# Designing a minibinder for ribonuclease HII

The target is ribonuclease HII from Spirochaetota, an enzyme that cleaves RNA in RNA–DNA hybrids. The site spans several helices, an exposed strand and neighbouring loops, and the binder is a 93-residue helical protein. All structures and outcomes here come from computational prediction, and none has been tested experimentally.

Target sequence: MAGQKKKNQAHPPPVPGACGIDEAGRGPLAGPVTAAAVVLPPRMEVPGLADSKALSPKKRASLRDILISGGAWIGRGWVWPEEIDRLNIHHASLLAMRRAWEDLLLLLDSCPPGEAPHLRAILVDGPHVPPELPMPPGLSLPVRAVVGGDNLYREIMAASIIAKTERDSWMEDYDSRDPRYGFARHKGYPTKNHKEALVRHGPCPIHRRSFRGVLA

Starting binder: SLLEELERLAEEASKSEEGRRRLRAFLREHHHKISSAELNPDPLAAAAAAVAALDSASSRESMYNEDGTLTAAYYRRLGRKARIYREALERLQ

Here is the predicted structure of the unmutated complex.
Amino acid sequence: MAGQKKKNQAHPPPVPGACGIDEAGRGPLAGPVTAAAVVLPPRMEVPGLADSKALSPKKRASLRDILISGGAWIGRGWVWPEEIDRLNIHHASLLAMRRAWEDLLLLLDSCPPGEAPHLRAILVDGPHVPPELPMPPGLSLPVRAVVGGDNLYREIMAASIIAKTERDSWMEDYDSRDPRYGFARHKGYPTKNHKEALVRHGPCPIHRRSFRGVLA
Amino acid sequence: SLLEELERLAEEASKSEEGRRRLRAFLREHHHKISSAELNPDPLAAAAAAVAALDSASSRESMYNEDGTLTAAYYRRLGRKARIYREALERLQ
Repeated sequence: MAGQKKKNQAHPPPVPGACGIDEAGRGPLAGPVTAAAVVLPPRMEVPGLADSKALSPKKRASLRDILISGGAWIGRGWVWPEEIDRLNIHHASLLAMRRAWEDLLLLLDSCPPGEAPHLRAILVDGPHVPPELPMPPGLSLPVRAVVGGDNLYREIMAASIIAKTERDSWMEDYDSRDPRYGFARHKGYPTKNHKEALVRHGPCPIHRRSFRGVLA
Repeated sequence: SLLEELERLAEEASKSEEGRRRLRAFLREHHHKISSAELNPDPLAAAAAAVAALDSASSRESMYNEDGTLTAAYYRRLGRKARIYREALERLQ
């Protein structure tokens, strides 16, 4: 009986038409906060999503490609360092999630009649939801915060993969233009190497100047 | 470029139903690339400030008409953001 508990973890049943939302990049000293909003086709298989607790970068990129080629509906939202400094990281994360939702709505508006998913809920990773998400007239979706949702719902896990993979790719591209800080390796996180580069070179244009240690 | 075409098609969509159909067809093919890291710049603080100012100025504008279609104002905002991002990318090159 004890072994059945782990296999039957209290995952809520799948919610057909669920949109999962997650963000990446709250902790870094540099670069954007990136969010994704994802709806999965009902029969889509995403091998390894349930086993994704410690994904390598290569596995994450592979899952991103599977999601896109498999017909997932994906919206993305970006909030840049100047906006982060003006708002703070909490509100910047919520804005990125709202932008991801709006981007998804634009994609869904492009769908031919009968091909758009039937949305039933919005599930947001973490303790907070973006306020006042826009909705088409006549659509009223529950919007729910799900702490640890990237371990509970495949739609949130997919959003986590997209947000992190997209942000990491952006940081790698920026590193090719300004390699002084090592962004390709640490993605802007406050590693020893990043902090040493900040002491040596000062901040670059994508550093979050309101974050502790960036201007010191 | 895809951002140049998005800018043009968003303007057309703001003016007519034929423009909206053309933008929808374009988005069905290209949305994933347009929204991805490759085409969402910006290391330039000026471009980020310009987008933030645009969003603030239009914060009271509805995204949807009563019939569930996107508003002309929404399409104009989309086109202006596409132009700002395109110009920012061109300055990096």

Each mutant alters the binder and is compared with the parent sequence, meaning the best design up to that point.

## Helix 2 and the loop after it

What does His31→Gln do in helix 2? It gives a large predicted loss. His31 hydrogen-bonds to both the side chain and backbone of the target's Asp103 and rests against Asp103 and Leu107. Glutamine keeps only the Leu107 contact, so the lost bonds probably contribute.

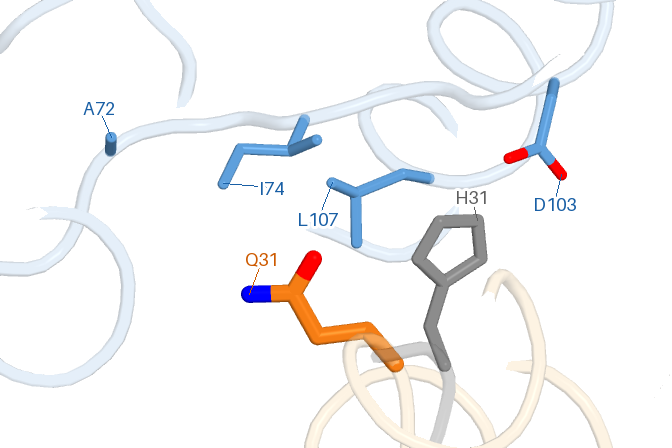
His31→Gln beside the target's Asp103 and Leu107, with the old side chain gray, the new one orange and target residues blue. Here and below, any dashes link polar atoms that lie close in one sampled model; a bond that most other predictions lack is treated as absent in the text.

How does a mutant combining Ser36→Gln, Pro41→Ile and Leu78→Phe fare? It underperforms badly in silico, and its position on the target becomes uncertain. In the parent, the loop residues Ser36 and Pro41 only graze the target, while Leu78 in helix 4 lies against the target's Leu106. No single change can be blamed.

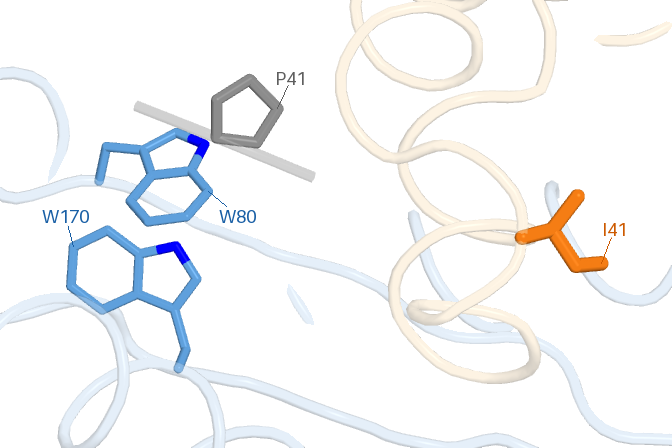
Pro41→Ile near the target's Trp80 and Trp170, with the mutant laid onto the earlier pose.

What follows from Ala37→Ile in the loop? The mutant is predicted to bind worse. Ala37 sits against the target's Trp78 and Trp170, and its backbone hydrogen-bonds to Glu166. Isoleucine touches all three and Ser169, but that bond disappears, as does the one from the binder's Ser35 backbone to Trp78. The larger side chain may push the loop out of register.

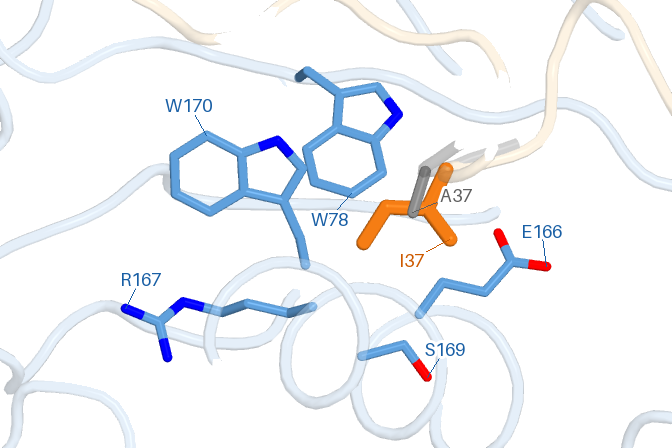
Ala37→Ile among the target's Trp78, Glu166, Ser169 and Trp170.

How does Arg24→Tyr affect the complex? It is predicted to destabilize it. In helix 2, Arg24 forms a salt bridge and a hydrogen bond with the target's Asp109. Tyrosine instead bonds to the target's Trp73 and lies against Leu107 and Ser110 through Pro112. The binder shifts, and its Arg28 leaves the target's Ser110 and Pro112. The new contacts apparently do not repay that rearrangement.

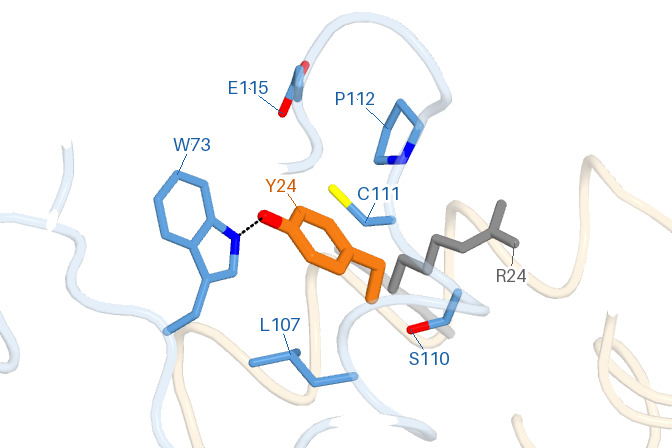
Arg24→Tyr near the target's Trp73, Leu107 and Ser110, with the old binder laid onto the new pose.

What about Leu39→Met, in the loop? This mutant outperforms the parent in silico and becomes the new parent sequence. Neither side chain makes lasting contact with the target, so the contacts do not explain the gain.

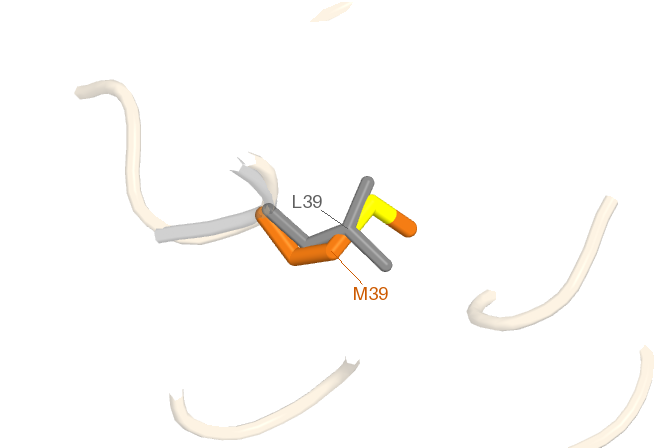
Leu39→Met, with no target residue close enough to be drawn.

What happens when Leu27→Asn, Ser36→Tyr and Ala37→Leu come together? The combination is predicted to be very damaging. In helix 2, Asn27 only brushes the target's Leu106, where leucine made a hydrophobic contact. Neither new loop residue settles on the target, and the backbone bonds from positions 35 and 37 vanish. This fits crowding at position 37, although the changes cannot be separated.

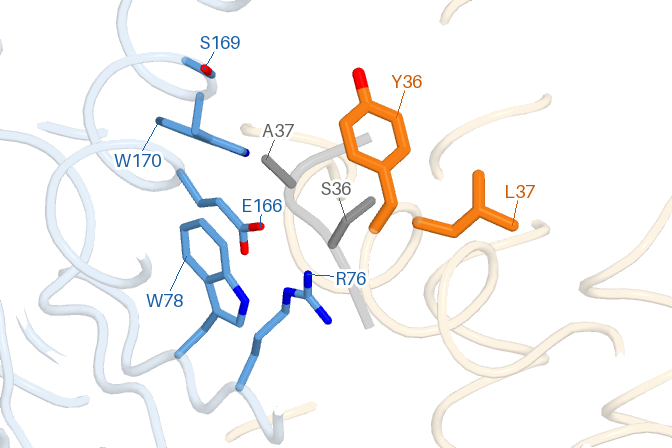
Ser36→Tyr and Ala37→Leu near the target's Arg76, Trp78, Glu166 and Trp170.

## Helix 3 and its flanking loops

What is the effect of Ala48→Asn in helix 3? It brings a predicted loss. Alanine touches the target's Glu82, whereas asparagine contacts Trp80 and hydrogen-bonds to it. Meanwhile, the binder's Ser35 loses its backbone bond to the target's Trp78, suggesting that the new bond comes at a cost elsewhere.

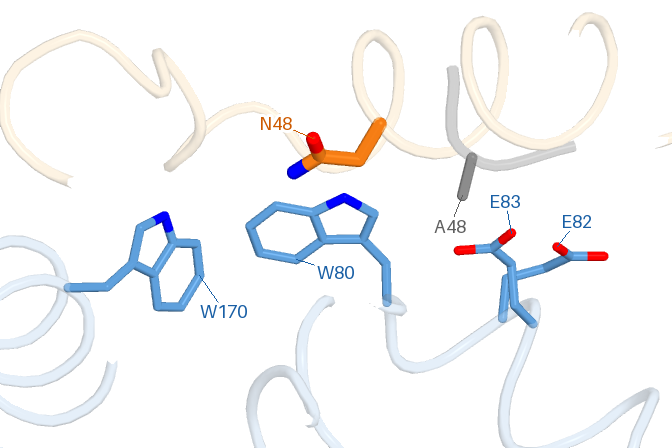
Ala48→Asn beside the target's Trp80, Glu82 and Glu83.

How do Asp42→Glu, Ala48→Ile and Gly68→Val perform together? The mutant is predicted to bind far worse, with no reliable placement on the target. In the parent, Asp42 touches the target's Trp80, Ala48 touches Glu82, and Gly68 skims Pro137. Every change adds bulk, but which one matters is unknown.

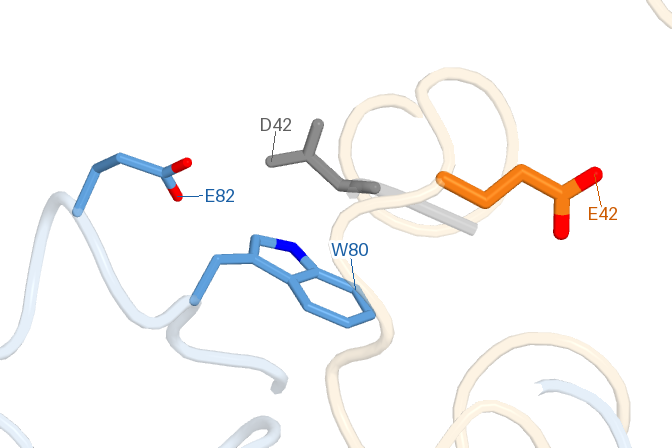
Asp42→Glu near the target's Trp80 and Glu82, with the mutant laid onto the earlier pose.

## Helix 2 along the target's Asp103 and Asp109

What does His31→Arg do? It is predicted to destabilize the complex severely. Arginine could in principle pair with the target's Asp103, as histidine does through hydrogen bonds, but this mutant finds no dependable binding position. A complementary charge alone appears insufficient.

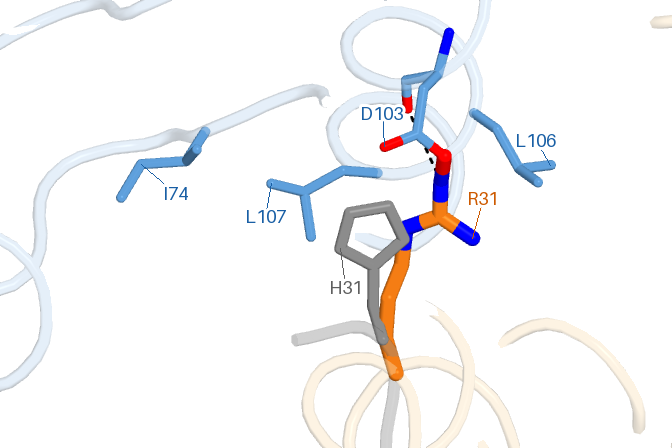
His31→Arg near the target's Ile74, Asp103 and Leu107.

How does Arg24→Gln compare with the parent? It is predicted to be tolerated, with no clear difference, and is not carried forward. Glutamine gives up the salt bridge but hydrogen-bonds to the side chain and backbone of the target's Asp109 and still touches Ser110. A flexible polar residue seems to be enough here.

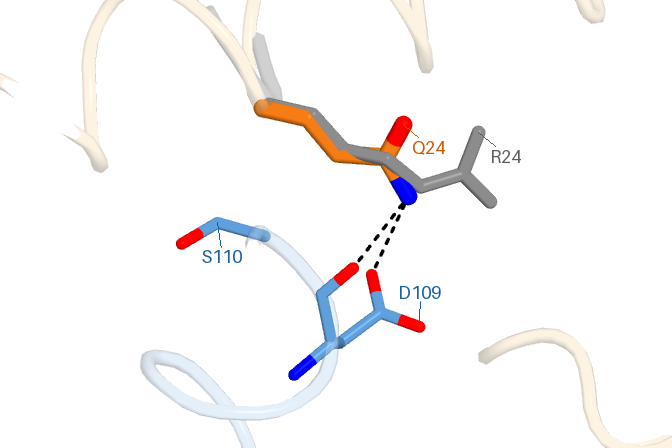
Arg24→Gln beside the target's Asp109 and Ser110.

What results from combining His31→Arg, Ser35→Phe and Ala48→Pro? The mutant performs about like the parent in silico, and the parent stays. Arg31 touches the target's Leu107 without bonding to Asp103. Phe35 loses serine's bond to Arg76 but keeps the backbone bond to Trp78, and Pro48 still touches Glu82. The binder's Leu27 gains contact with the target's Ser110, and its His32 gains a backbone bond to Arg76.

The accompanying changes evidently offset the cost of Arg31, though neither can be credited alone. The bonds to the target's Asp103 are therefore not indispensable in every setting.

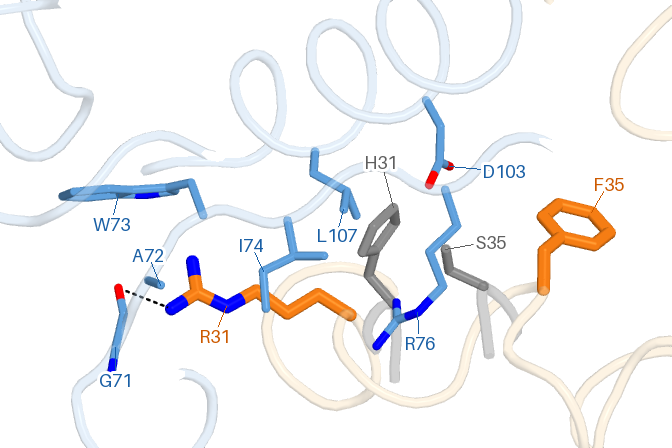
His31→Arg and Ser35→Phe near the target's Ile74, Arg76, Asp103 and Leu107.

## The loop beside the target's Trp80 and Trp170

How do Ala45→Leu, Ala49→Pro and Glu66→Pro fare as a set? They are predicted to be advantageous, and all three enter the parent sequence. Leu45 gives up alanine's contact and backbone bond with the target's Glu82. Position 49, in helix 3, stays clear of the target, and position 66, in a loop, still only grazes Pro137. These contacts do not account for the gain. The prolines may stiffen the binder, but no mutant tests them separately.

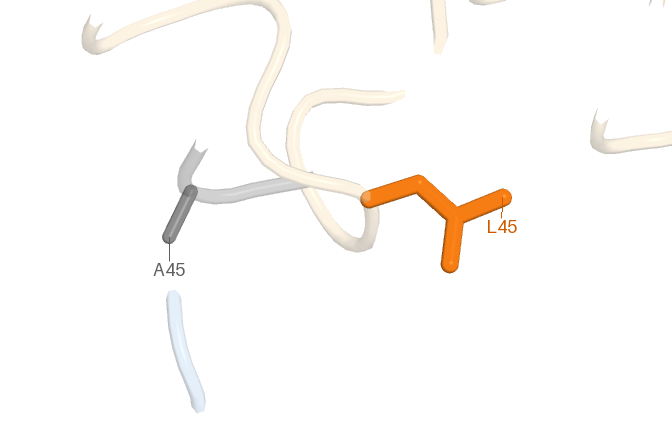
Ala45→Leu, with the old binder laid onto the new pose and no target residue close enough to be drawn.

What does Leu44→Met contribute? It makes no clear predicted difference and is set aside. Methionine rests on the target's Pro205, which leucine only brushes, but the closer contact seems to add little.

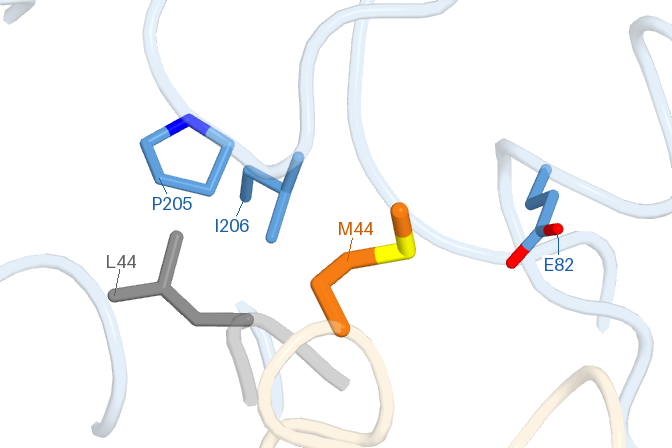
Leu44→Met near the target's Pro205 and Ile206, with the old binder laid onto the new pose.

What comes of Asn40→Thr? It yields a predicted gain and joins the parent sequence. In the parent, Asn40 touches the target's Trp78. Threonine keeps that contact, reaches Trp80 and makes a backbone hydrogen bond to Trp170, while the binder's Asp42 also gains contact with Trp80. A compact, branched side chain may seat the loop better among the aromatic rings.

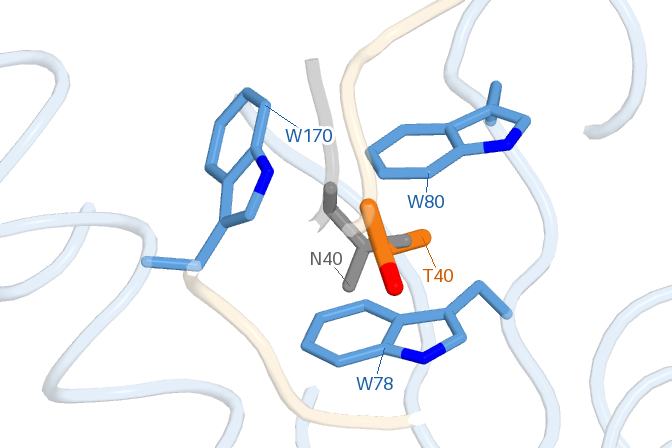
Asn40→Thr among the target's Trp78, Trp80 and Trp170.

How does Asp42→Leu fare in the same loop? It underperforms in silico. Aspartate lies against the target's Trp80 and Trp170. Leucine keeps Trp170 but trades Trp80 for Tyr174, and the binder's Ala37 loses its packing against the target's Glu166. The short polar side chain may hold the loop in a better position, despite the aromatic surroundings.

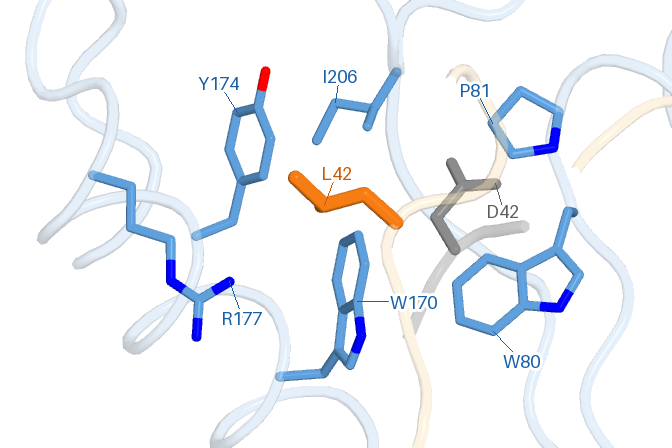
Asp42→Leu near the target's Trp80, Trp170 and Tyr174.

## Around the target's Asp103 and Arg99

What is the result of His31→Val? The mutant is predicted to bind much worse. Valine touches the target's Leu107, but its side chain cannot hydrogen-bond to Asp103. The binder's His32, Ser35 and Ala37 also lose interactions with the target's Ile68, Arg76 and Trp78, respectively. In this setting, histidine probably helps position the whole segment.

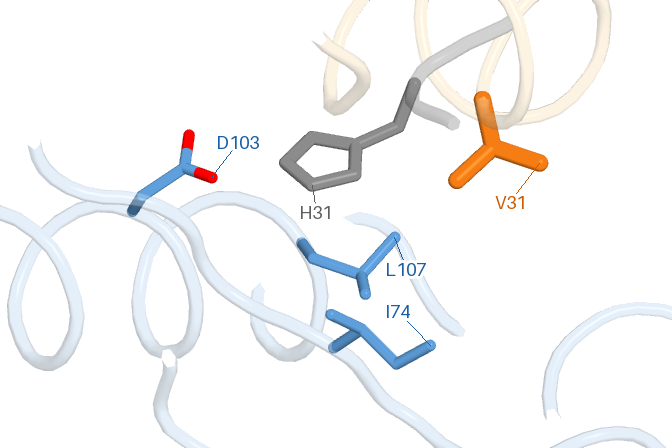
His31→Val near the target's Ile74, Asp103 and Leu107.

What do Asp42→Leu, Asp55→Trp and Asn65→Trp do together? They produce a large predicted loss. Leu42 again leaves the target's Trp80, this time touching Trp170, Tyr174 and Arg177. In helix 3, Trp55 lies against the target's Leu95 and Arg99, removing both a salt bridge to Arg99 and a like-charge encounter with Glu83. Position 65 still only skims Pro137. Leu42 is unfavorable alone, but any further cost cannot be divided between the tryptophans.

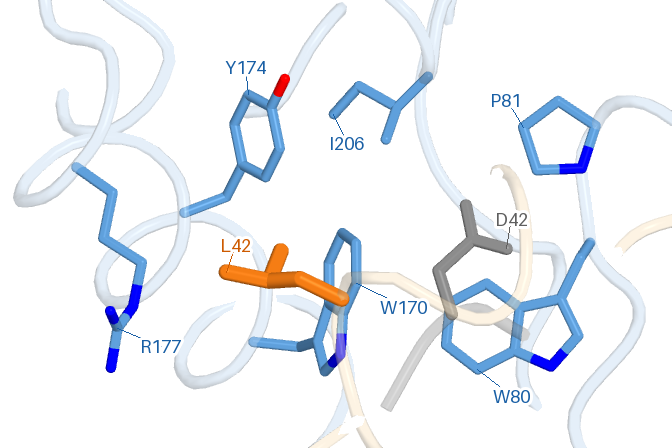
Asp42→Leu near the target's Trp170, Tyr174 and Arg177.

## What the target wants from a binder

The best design carries Leu39→Met, Asn40→Thr, Ala45→Leu, Ala49→Pro and Glu66→Pro. It far outperforms the starting binder in silico, and its interface is modelled with confidence. In this complex, its Leu45 rests on the target's Pro205.

Best binder: SLLEELERLAEEASKSEEGRRRLRAFLREHHHKISSAEMTPDPLLAAAPAVAALDSASSRESMYNPDGTLTAAYYRRLGRKARIYREALERLQ

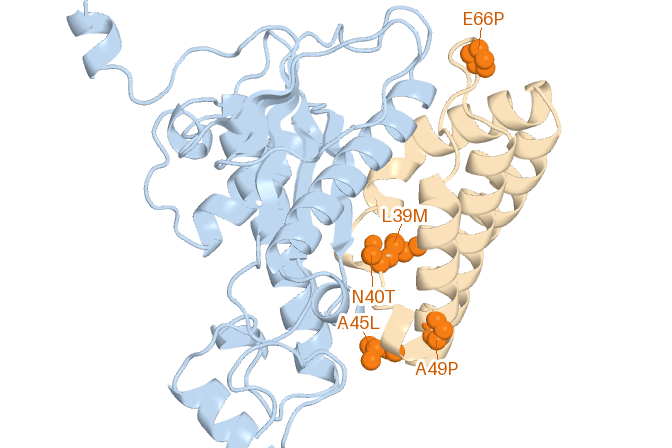
The whole final complex, with the target pale blue, the binder pale orange and side chains that differ from the start as orange spheres.

In helix 2, the predictions favor histidine at binder position 31, bonded to the target's Asp103 and resting on Leu107. Glutamine, arginine and valine are each very costly as lone changes. Position 24 accepts a flexible polar residue, arginine or glutamine, near the target's Asp109 and Ser110, while tyrosine is disfavored.

Against the target's Trp78, Trp80 and Trp170, the predictions favor compact loop residues: Ala37, Thr40 and Asp42, with backbone bonds from the first two to the target's Glu166 and Trp170. They argue against bulk at position 37, leucine at 42 and asparagine at 48. Met39 is favored for reasons the contacts leave open, and Leu45, Pro49 and Pro66 are supported only as a set.

The rest of the modelled interface is not tested one residue at a time. The binder's hydrophobic Leu27, Tyr74 and Leu78 cover the target's Leu106, and its Met63 and Tyr64 cover Leu105 and the stretch from Pro134 to Pro137. Among its polar residues, Arg28 bonds to the target's Ser110, His32 and Ser35 bond to Arg76, and Asp55 pairs with Arg99. Overall, the predictions favor preserving this arrangement and avoiding larger side chains that gain a contact by displacing their neighbours.